# Mutating a minibinder against a DUF4286 family protein

The site on this DUF4286 family protein from Sphingobacteriaceae posed a mixed chemical problem. Its strands carried aromatic and aliphatic side chains among polar ones, so a binder had to cover the nonpolar surface without leaving buried polar groups short of hydrogen bonds.

Target sequence: MLLYNVTVIVNEAIEDAWLAWIKNEHIPEVMSAGAFVSQRLLKVLNSPNEGVTYCLQYIADSQNAINHYSLTFEQEHLAQHYQNFGQGVALFNTLMEFIDHQ

Starting binder, 88 residues: MKIEAIGSGKLFEAAIRAMAQQLGMFSPENVEEAVEELRKLEGDEAEASVTLEPLDEDKGKFRVSATVKNEKVRKTMASAMKKLLKPQ

Folding the sequences together gives this model.
């Protein structure tokens, strides 16, 4: 199983608006693309960094699902953050594999 | 791995620090040097997408690709990424 993680740093001034958009519009759209079997939205606690940090975690069953998502939807979906919130967001993504979990 | 930010170099700094803290991929010294370079960007100059691709098993080489709006931003981002990716 694979974890597609998007870490988003948001400006405090737009945090509430970003959260409403992420929960009600963005996450449903990402899930509707069909690549992911589950998702989690996490707030990073005690971050010493400027802004407020969140993790959008999407779980996929296969590398093929991730490859299709990356070719078809990923750029558009990542772009939506800055298209809607401009100077208020930064993000990075990583792809990880579950090696051991209980 | 892709890092994207629009407008503020401060958010790009935060993204790099968050990445280093969450993933443990970069030395603290390299992170601070990269952040110091990014502080040379003033105001809302940073509209950039930076991709880091590992090139081999030696862990010392990355392809750095960036989409940036001007030469000052490009030069600063390249310098920051070079500092971040120094061998440990």
């Amino acid at each position: 199983m694979l974890l597609y993680n998007v870490t988003v740093i948001v400006n405090e001034a737009i945090e509430d608006a970003w959260l409403a958009w992420i929960k009600n519009e963005h996450i449903p759209e990402v899930m509707s693309a069909g690549a992911f079997v589950s998702q989690r939205l996490l707030k990073v606690l005690n971050s010493p960094n400027e802004g407020v940090t969140y993790c959008l975690q999407y779980i996929a069953d296969s590398q093929n699902a991730i490859n299709h998502y990356s070719l078809t939807f990923e750029q558009e979906h990542l772009a939506q953050h800055y298209q809607n919130f401009g100077q208020g967001v930064a993000l990075f993504n990583t792809l990880m594999e579950f090696i051991d979990h209980q | 791995m892709k890092i994207e930010a629009i407008g503020s170099g401060k958010l790009f700094e935060a993204a790099i620090r968050a990445m280093a803290q969450q993933l443990g991929m970069f030395s603290p010294e390299n992170v601070e040097e990269a952040v110091e370079e990014l502080r040379k960007l003033e105001g809302d100059e940073a509209e950039a997408s930076v991709t880091l691709e590992p090139l081999d098993e030696d862990k010392g080489k990355f392809r750095v690709s960036a989409t940036v709006k001007n030469e000052k931003v490009r030069k600063t981002m390249a310098s920051a990424m070079k500092k971040l990716l120094k061998p440990q």

All structures were computed, and every verdict on binding came from a prediction of the interface, not a measurement.

At the start, the binder's first helix set A18, M19 and Q22 against target F92, while I6 on its first strand met target Y82. Each trial mutated the best binder so far, called the reference, which changed only when a variant improved on it.

## Trial 1: A to V at position 14

Binder A14, in the first helix, grazed target I9, N49 and E50. Valine left the design a weaker predicted binder. No reliable pose emerged, though a β-branched residue may have suited the helix less well than alanine.

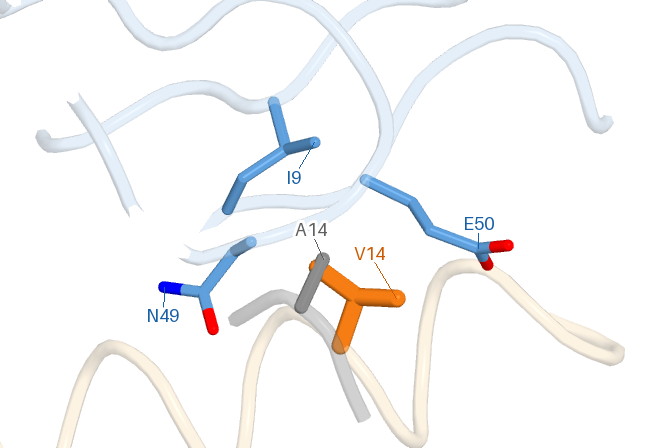
A to V at position 14 near target I9, N49 and E50, with the old side chain gray, the new one orange and target residues blue. These views use one predicted model apiece and draw its polar contacts as dashes; the discussion ignores those that don't recur across predictions.

## Trial 2: L to P at position 23

Binder L23, in the same helix, rested against target T94. The predicted outcome was a loss of binding. The variant could not be placed with confidence; proline, lacking a backbone NH, probably disturbed the helix.

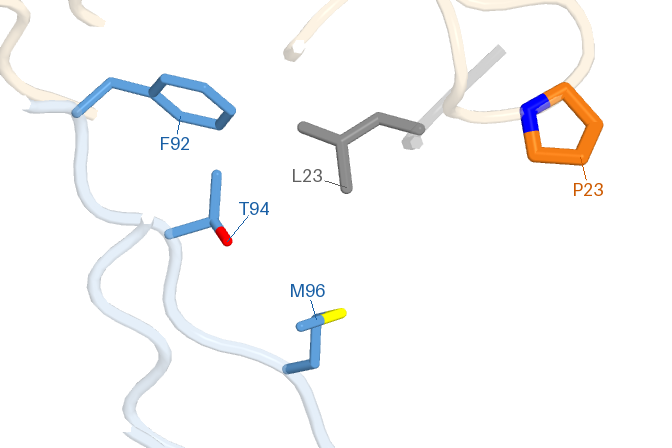
L to P at position 23, overlaid on the earlier pose, near target F92, T94 and M96.

## Trial 3: A to Y at position 15

The binder's helical A15 lightly touched target I9, A90 and F92. The substitution reduced predicted affinity. The binding geometry was uncertain, but tyrosine was plausibly too large for this space.

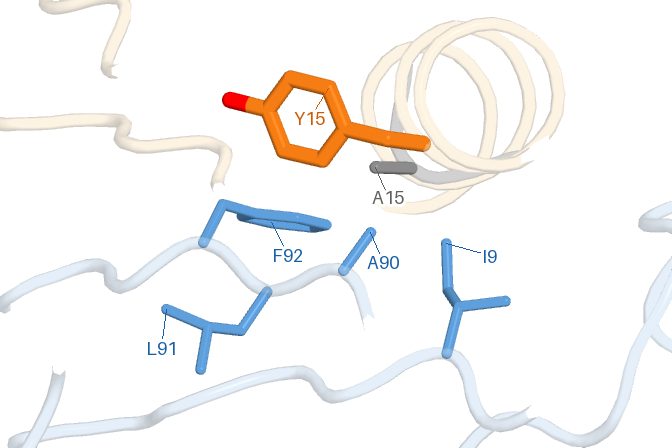
A to Y at position 15, with target I9, A90, L91 and F92.

## Trial 4: A to I at position 5

Binder A5, on the first strand, had no lasting target contact. With isoleucine in place, the binder far outperformed the reference in prediction and replaced it.

I5 packed against target F92. Elsewhere, binder M1 gained contact with target Y4 and L95, and binder E4 hydrogen-bonded to target Q75. Isoleucine favors strands and offers more nonpolar surface than alanine, so it probably helped seat the whole segment.

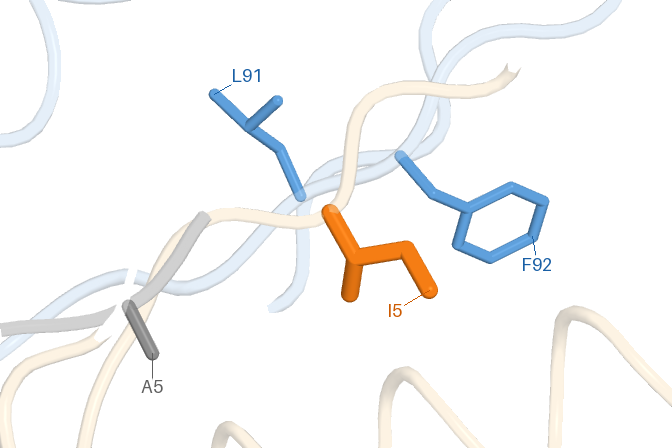
A to I at position 5, with the old binder overlaid on the new pose, near target L91 and F92.

## Trial 5: F to M at position 12

Binder F12, in the first helix, only brushed target A90. The methionine variant's predicted affinity decreased sharply. M12 brushed the same residue and binder Q21 reached target P48, but the recently gained contacts of binder M1 and E4 disappeared. The local contact did not explain these distant losses.

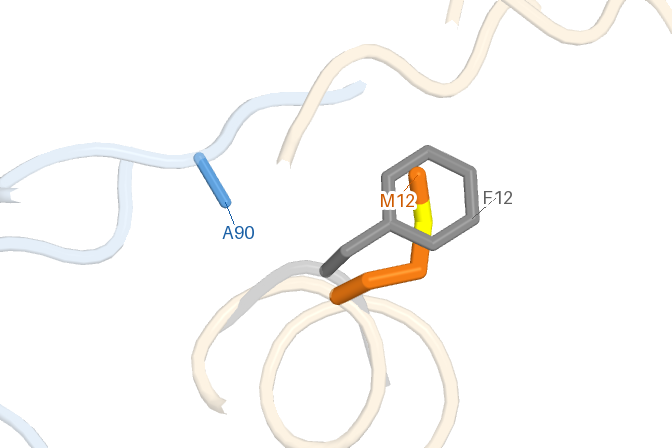
F to M at position 12, beside target A90.

## Trial 6: M to F at position 19

The binder's helical M19 lay against target F92. With phenylalanine, the modelled complex seemed much more loosely bound. F19 still met F92, while target N93 gained a backbone hydrogen bond from binder K2 and lost packing with binder E4. A rigid ring may have fitted poorly where methionine could flex.

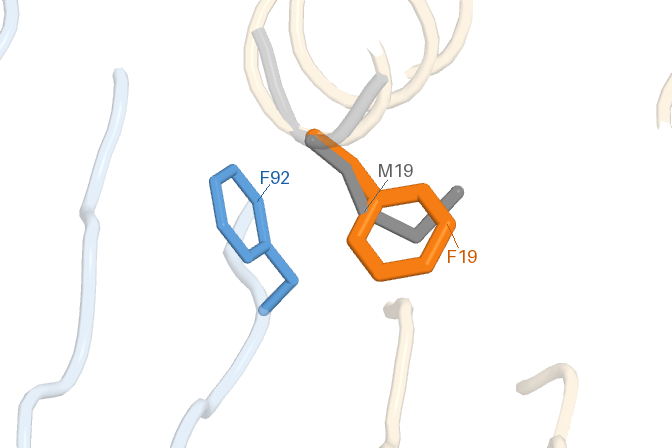
M to F at position 19, beside target F92.

## Trial 7: A to I at position 14

Binder A14 still made only glancing contact with target I9, N49 and E50. Isoleucine left the design a weaker binder in prediction. Yet I14 packed against those residues, and binder K10 formed a salt bridge with target E50. As with valine, β-branching in the helix may have carried a cost, here outweighing the added contacts.

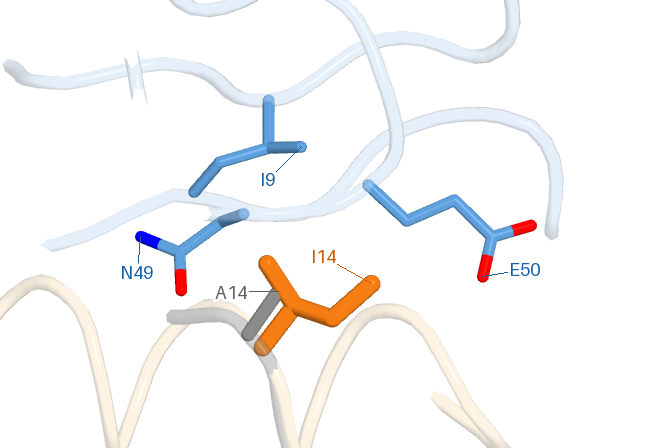
A to I at position 14, with target I9, N49 and E50.

## Trial 8: A to V at position 15

Binder A15 skimmed target I9, A90, L91 and F92. The computed outcome was a loss of binding. V15 pressed against these residues, but binder A18 lost target F92, and hydrogen bonds from binder Q22 to target T94 and binder E47 to target Y82 vanished. As with tyrosine, extra bulk may have kept the helix from settling.

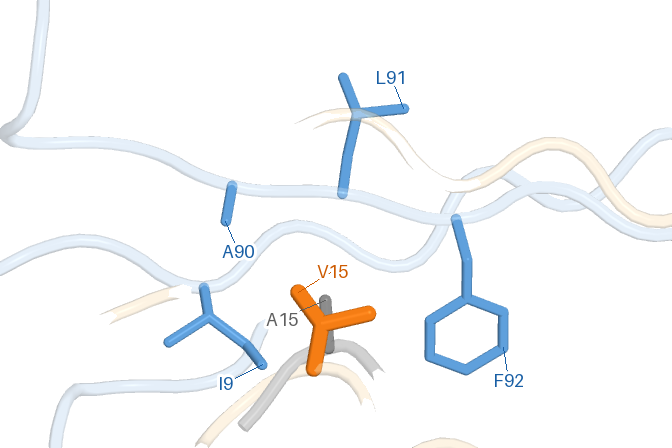
A to V at position 15, with target I9, A90, L91 and F92.

## Trial 9: E to N at position 4

Binder E4, on the first strand, hydrogen-bonded to target Q75, packed against L78 and N93, and paired backbone to backbone with N93. The substitution enhanced predicted affinity, and this variant, retaining I5, became the reference.

N4 kept the Q75 bond, the L78 contact and the backbone pairing, and exchanged packing against N93 for a further hydrogen bond. Binder K2 also gained a backbone hydrogen bond to target N93. A shorter, neutral amide, able both to donate and to accept, probably matched these polar neighbors better.

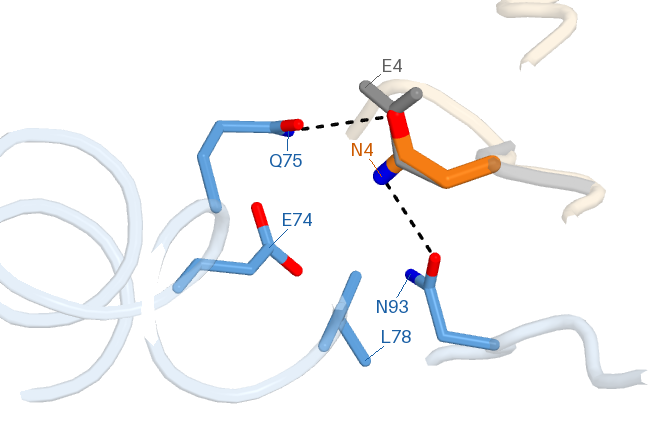
E to N at position 4, with target E74, Q75, L78 and N93.

## Trial 10: P to F at position 54

Binder P54, on the second strand, made no persistent target contact. With phenylalanine in place, the binder was predicted to underperform the reference. F54 made none either, yet binder M1, K2 and E47 lost interactions with target L95, N93 and Y82, respectively. The effect was presumably indirect, through the binder's fold.

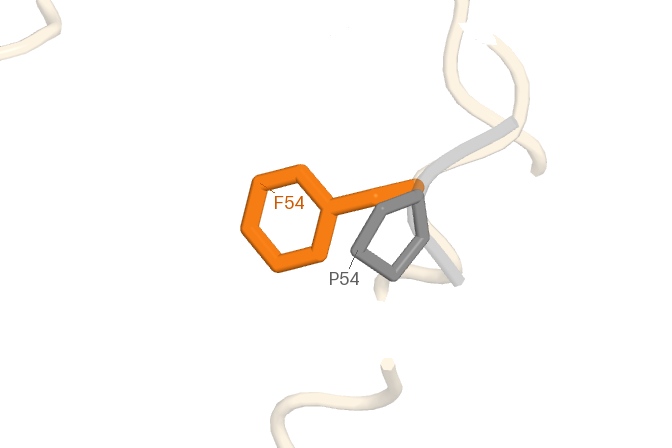
P to F at position 54, with no target residue near enough to show.

## Trial 11: M to F at position 19

Binder M19 still lay against target F92 in the reference carrying N4. The phenylalanine variant's predicted affinity again decreased steeply. F19 kept that contact and binder Q21 hydrogen-bonded to target N49, but binder L23 came away from target T94. The repeat suggested that shape mattered here beyond hydrophobicity.

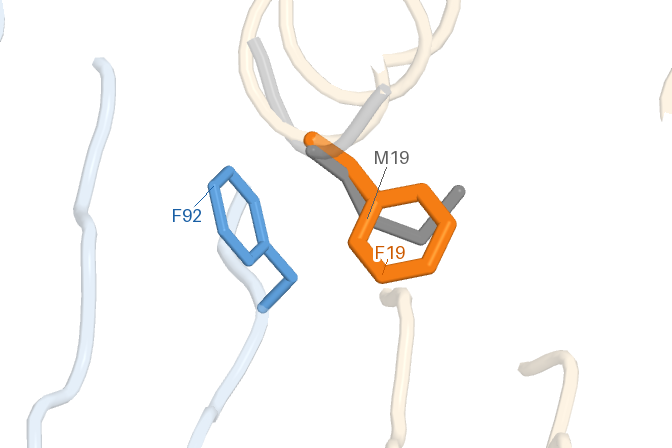
M to F at position 19, next to target F92.

## Trial 12: E to I at position 47

The binder's loop residue E47 leaned on target Y82 and hydrogen-bonded to it. With isoleucine, the modelled complex seemed about as tightly bound, and the mutation was not kept. I47 packed against target Y82 and Q87, perhaps offsetting the missing hydrogen bond.

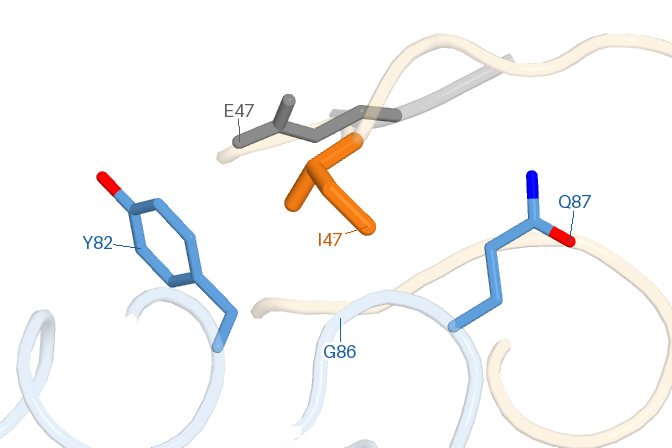
E to I at position 47, with target Y82, G86 and Q87.

## Trial 13: S to D at position 8

Binder S8, in the loop after the first strand, grazed target Y82 and Q87. Aspartate left the design a much weaker predicted binder. D8 packed against Q87, but binder K2 lost its bond to target N93 and binder Q22 lost its hold on target T94. A charge this near the target may have been costly to desolvate.

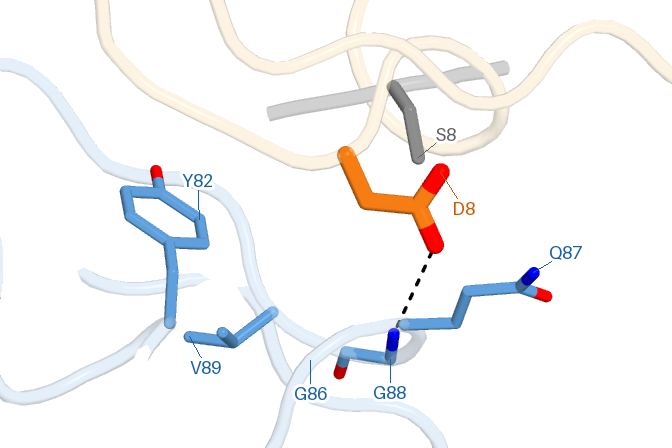
S to D at position 8, with target Y82, Q87, G88 and V89.

## Trial 14: F to L at position 12

Binder F12 had only marginal contact with target A90. The predicted outcome was no real change in binding, so phenylalanine stayed. L12 was equally marginal; binder L11 gained target V10, while binder E47 lost its bond to target Y82. Leucine may have preserved packing within the binder that the more flexible methionine could not.

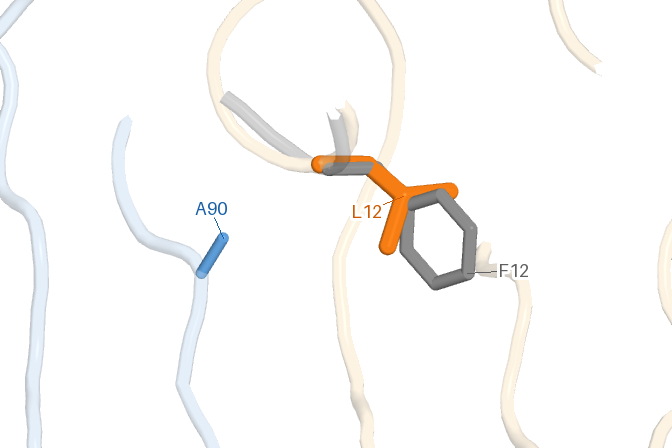
F to L at position 12, beside target A90.

## Trial 15: I to F at position 5

Binder I5 sat against target F92. The substitution greatly reduced predicted affinity. F5 still met F92, but binder Q22 lost that residue, and binder K2 and K10 lost interactions with target N93 and E50, respectively. The larger ring probably crowded a space that isoleucine fitted.

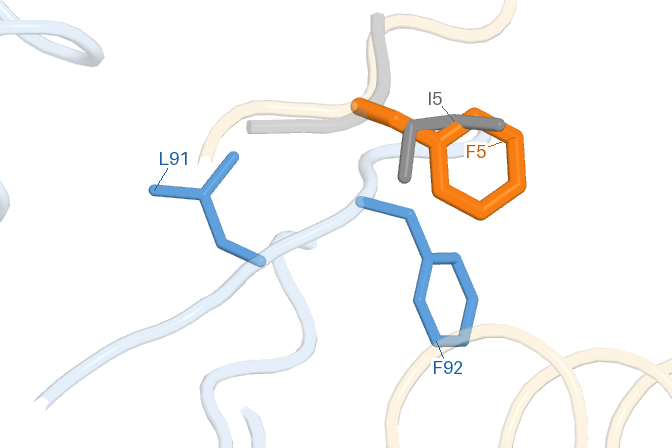
I to F at position 5, with target L91 and F92.

## Trial 16: E to D at position 47

Binder E47 offered target Y82 both packing and a hydrogen bond. With aspartate in place, the binder roughly matched the reference in prediction and was not carried forward. D47 kept both interactions, and it and binder S8 hydrogen-bonded to target Q87. Such bonds may have gained little over bonds to water.

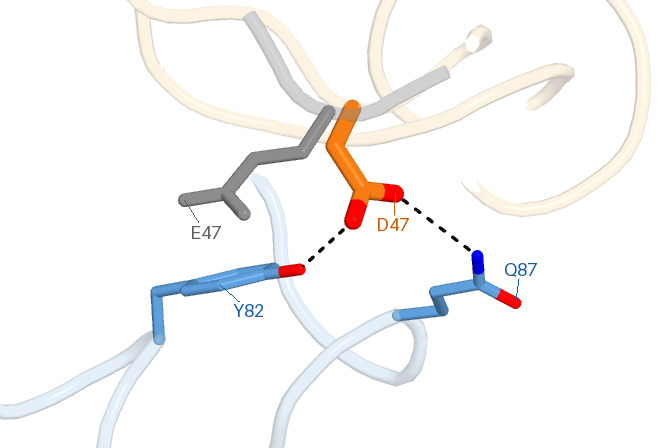
E to D at position 47, with target Y82 and Q87.

## Trial 17: M to R at position 19

Binder M19 gave target F92 a nonpolar partner. The arginine variant's computed affinity decreased markedly. No dependable pose was found, but burying a long, charged side chain there was a likely penalty.

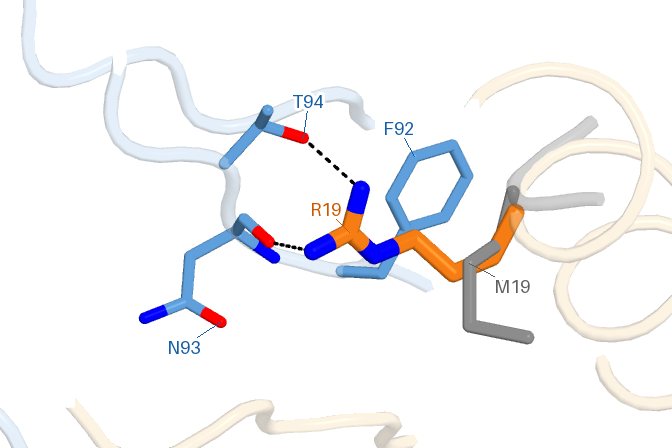
M to R at position 19, with target F92, N93 and T94.

## Trial 18: G to E at position 7

Binder G7, on the first strand, just reached target V89 and A90. With glutamate, the modelled complex seemed far more loosely bound. Its arrangement was uncertain; there may have been no room for a large, charged side chain.

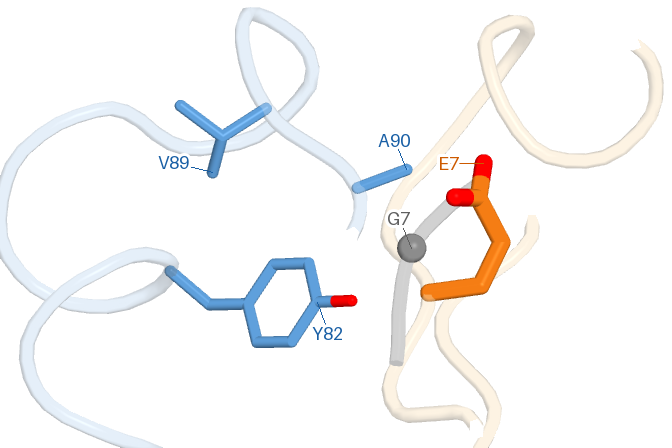
G to E at position 7, with target Y82, V89 and A90.

## Trial 19: I to F at position 3

Binder I3, also on the first strand, scarcely touched target N93. The substitution strongly reduced predicted affinity. F3 touched N93 just as lightly, and binder N4 gained packing against it, so the contacts did not explain the loss.

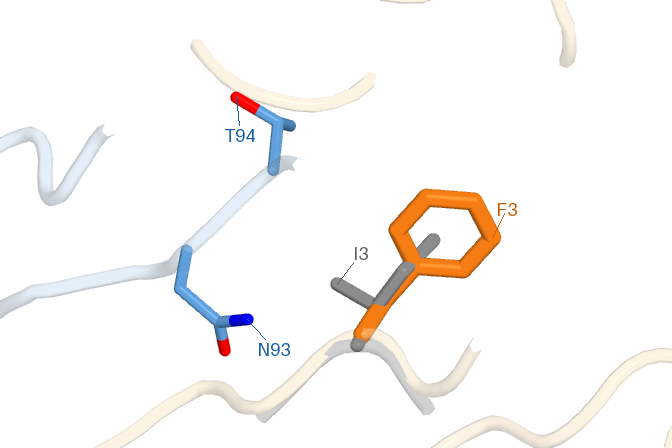
I to F at position 3, with target N93 and T94.

## The design with A to I at position 5 and E to N at position 4

The best design carried these two mutations. It was predicted to bind far better than the start, with a confidently modelled interface.

Final sequence: MKINIIGSGKLFEAAIRAMAQQLGMFSPENVEEAVEELRKLEGDEAEASVTLEPLDEDKGKFRVSATVKNEKVRKTMASAMKKLLKPQ

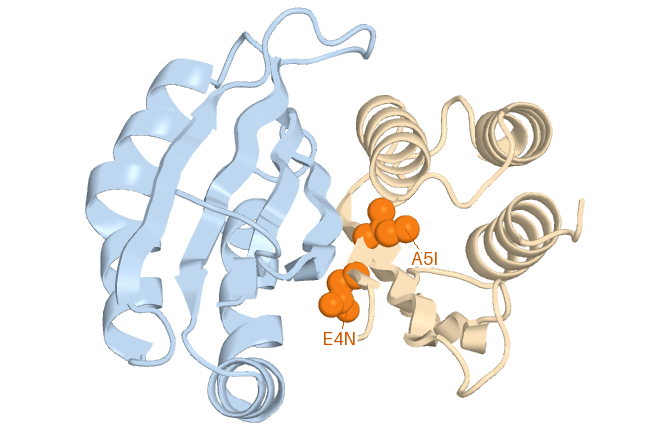
The final complex, with the target pale blue, the binder pale orange and side chains that differ from the start as orange spheres.

## What this target wants from a binder

The predictions favored a binder strand paired with the target's, through backbone hydrogen bonds from binder N4 to target N93 and binder I6 to target L91. Position 4 did better with a short, neutral amide beside target Q75 and N93, and position 5 with isoleucine against target F92, in preference to alanine or phenylalanine. Binder I6 also covered target L78 and Y82, while binder M1 reached target Y4, I66 and L95.

The binder's first helix supplied the other main surface. Its A18, M19 and Q22 gathered around target F92, Q22 and L23 met target T94, and K10 and L11 met target E50 and G88–V89, respectively. The predictions preferred flexible, nonpolar methionine at position 19 and small alanines at 14 and 15. Position 12 tolerated leucine but not methionine, and position 47 accepted either acid or isoleucine.

The predictions disfavored phenylalanine at binder positions 3, 5, 19 and 54, acids at 7 and 8, arginine at 19 and proline at 23. They appeared to reward side chains that fitted while leaving the surrounding interface intact, since added contacts alone often brought no gain.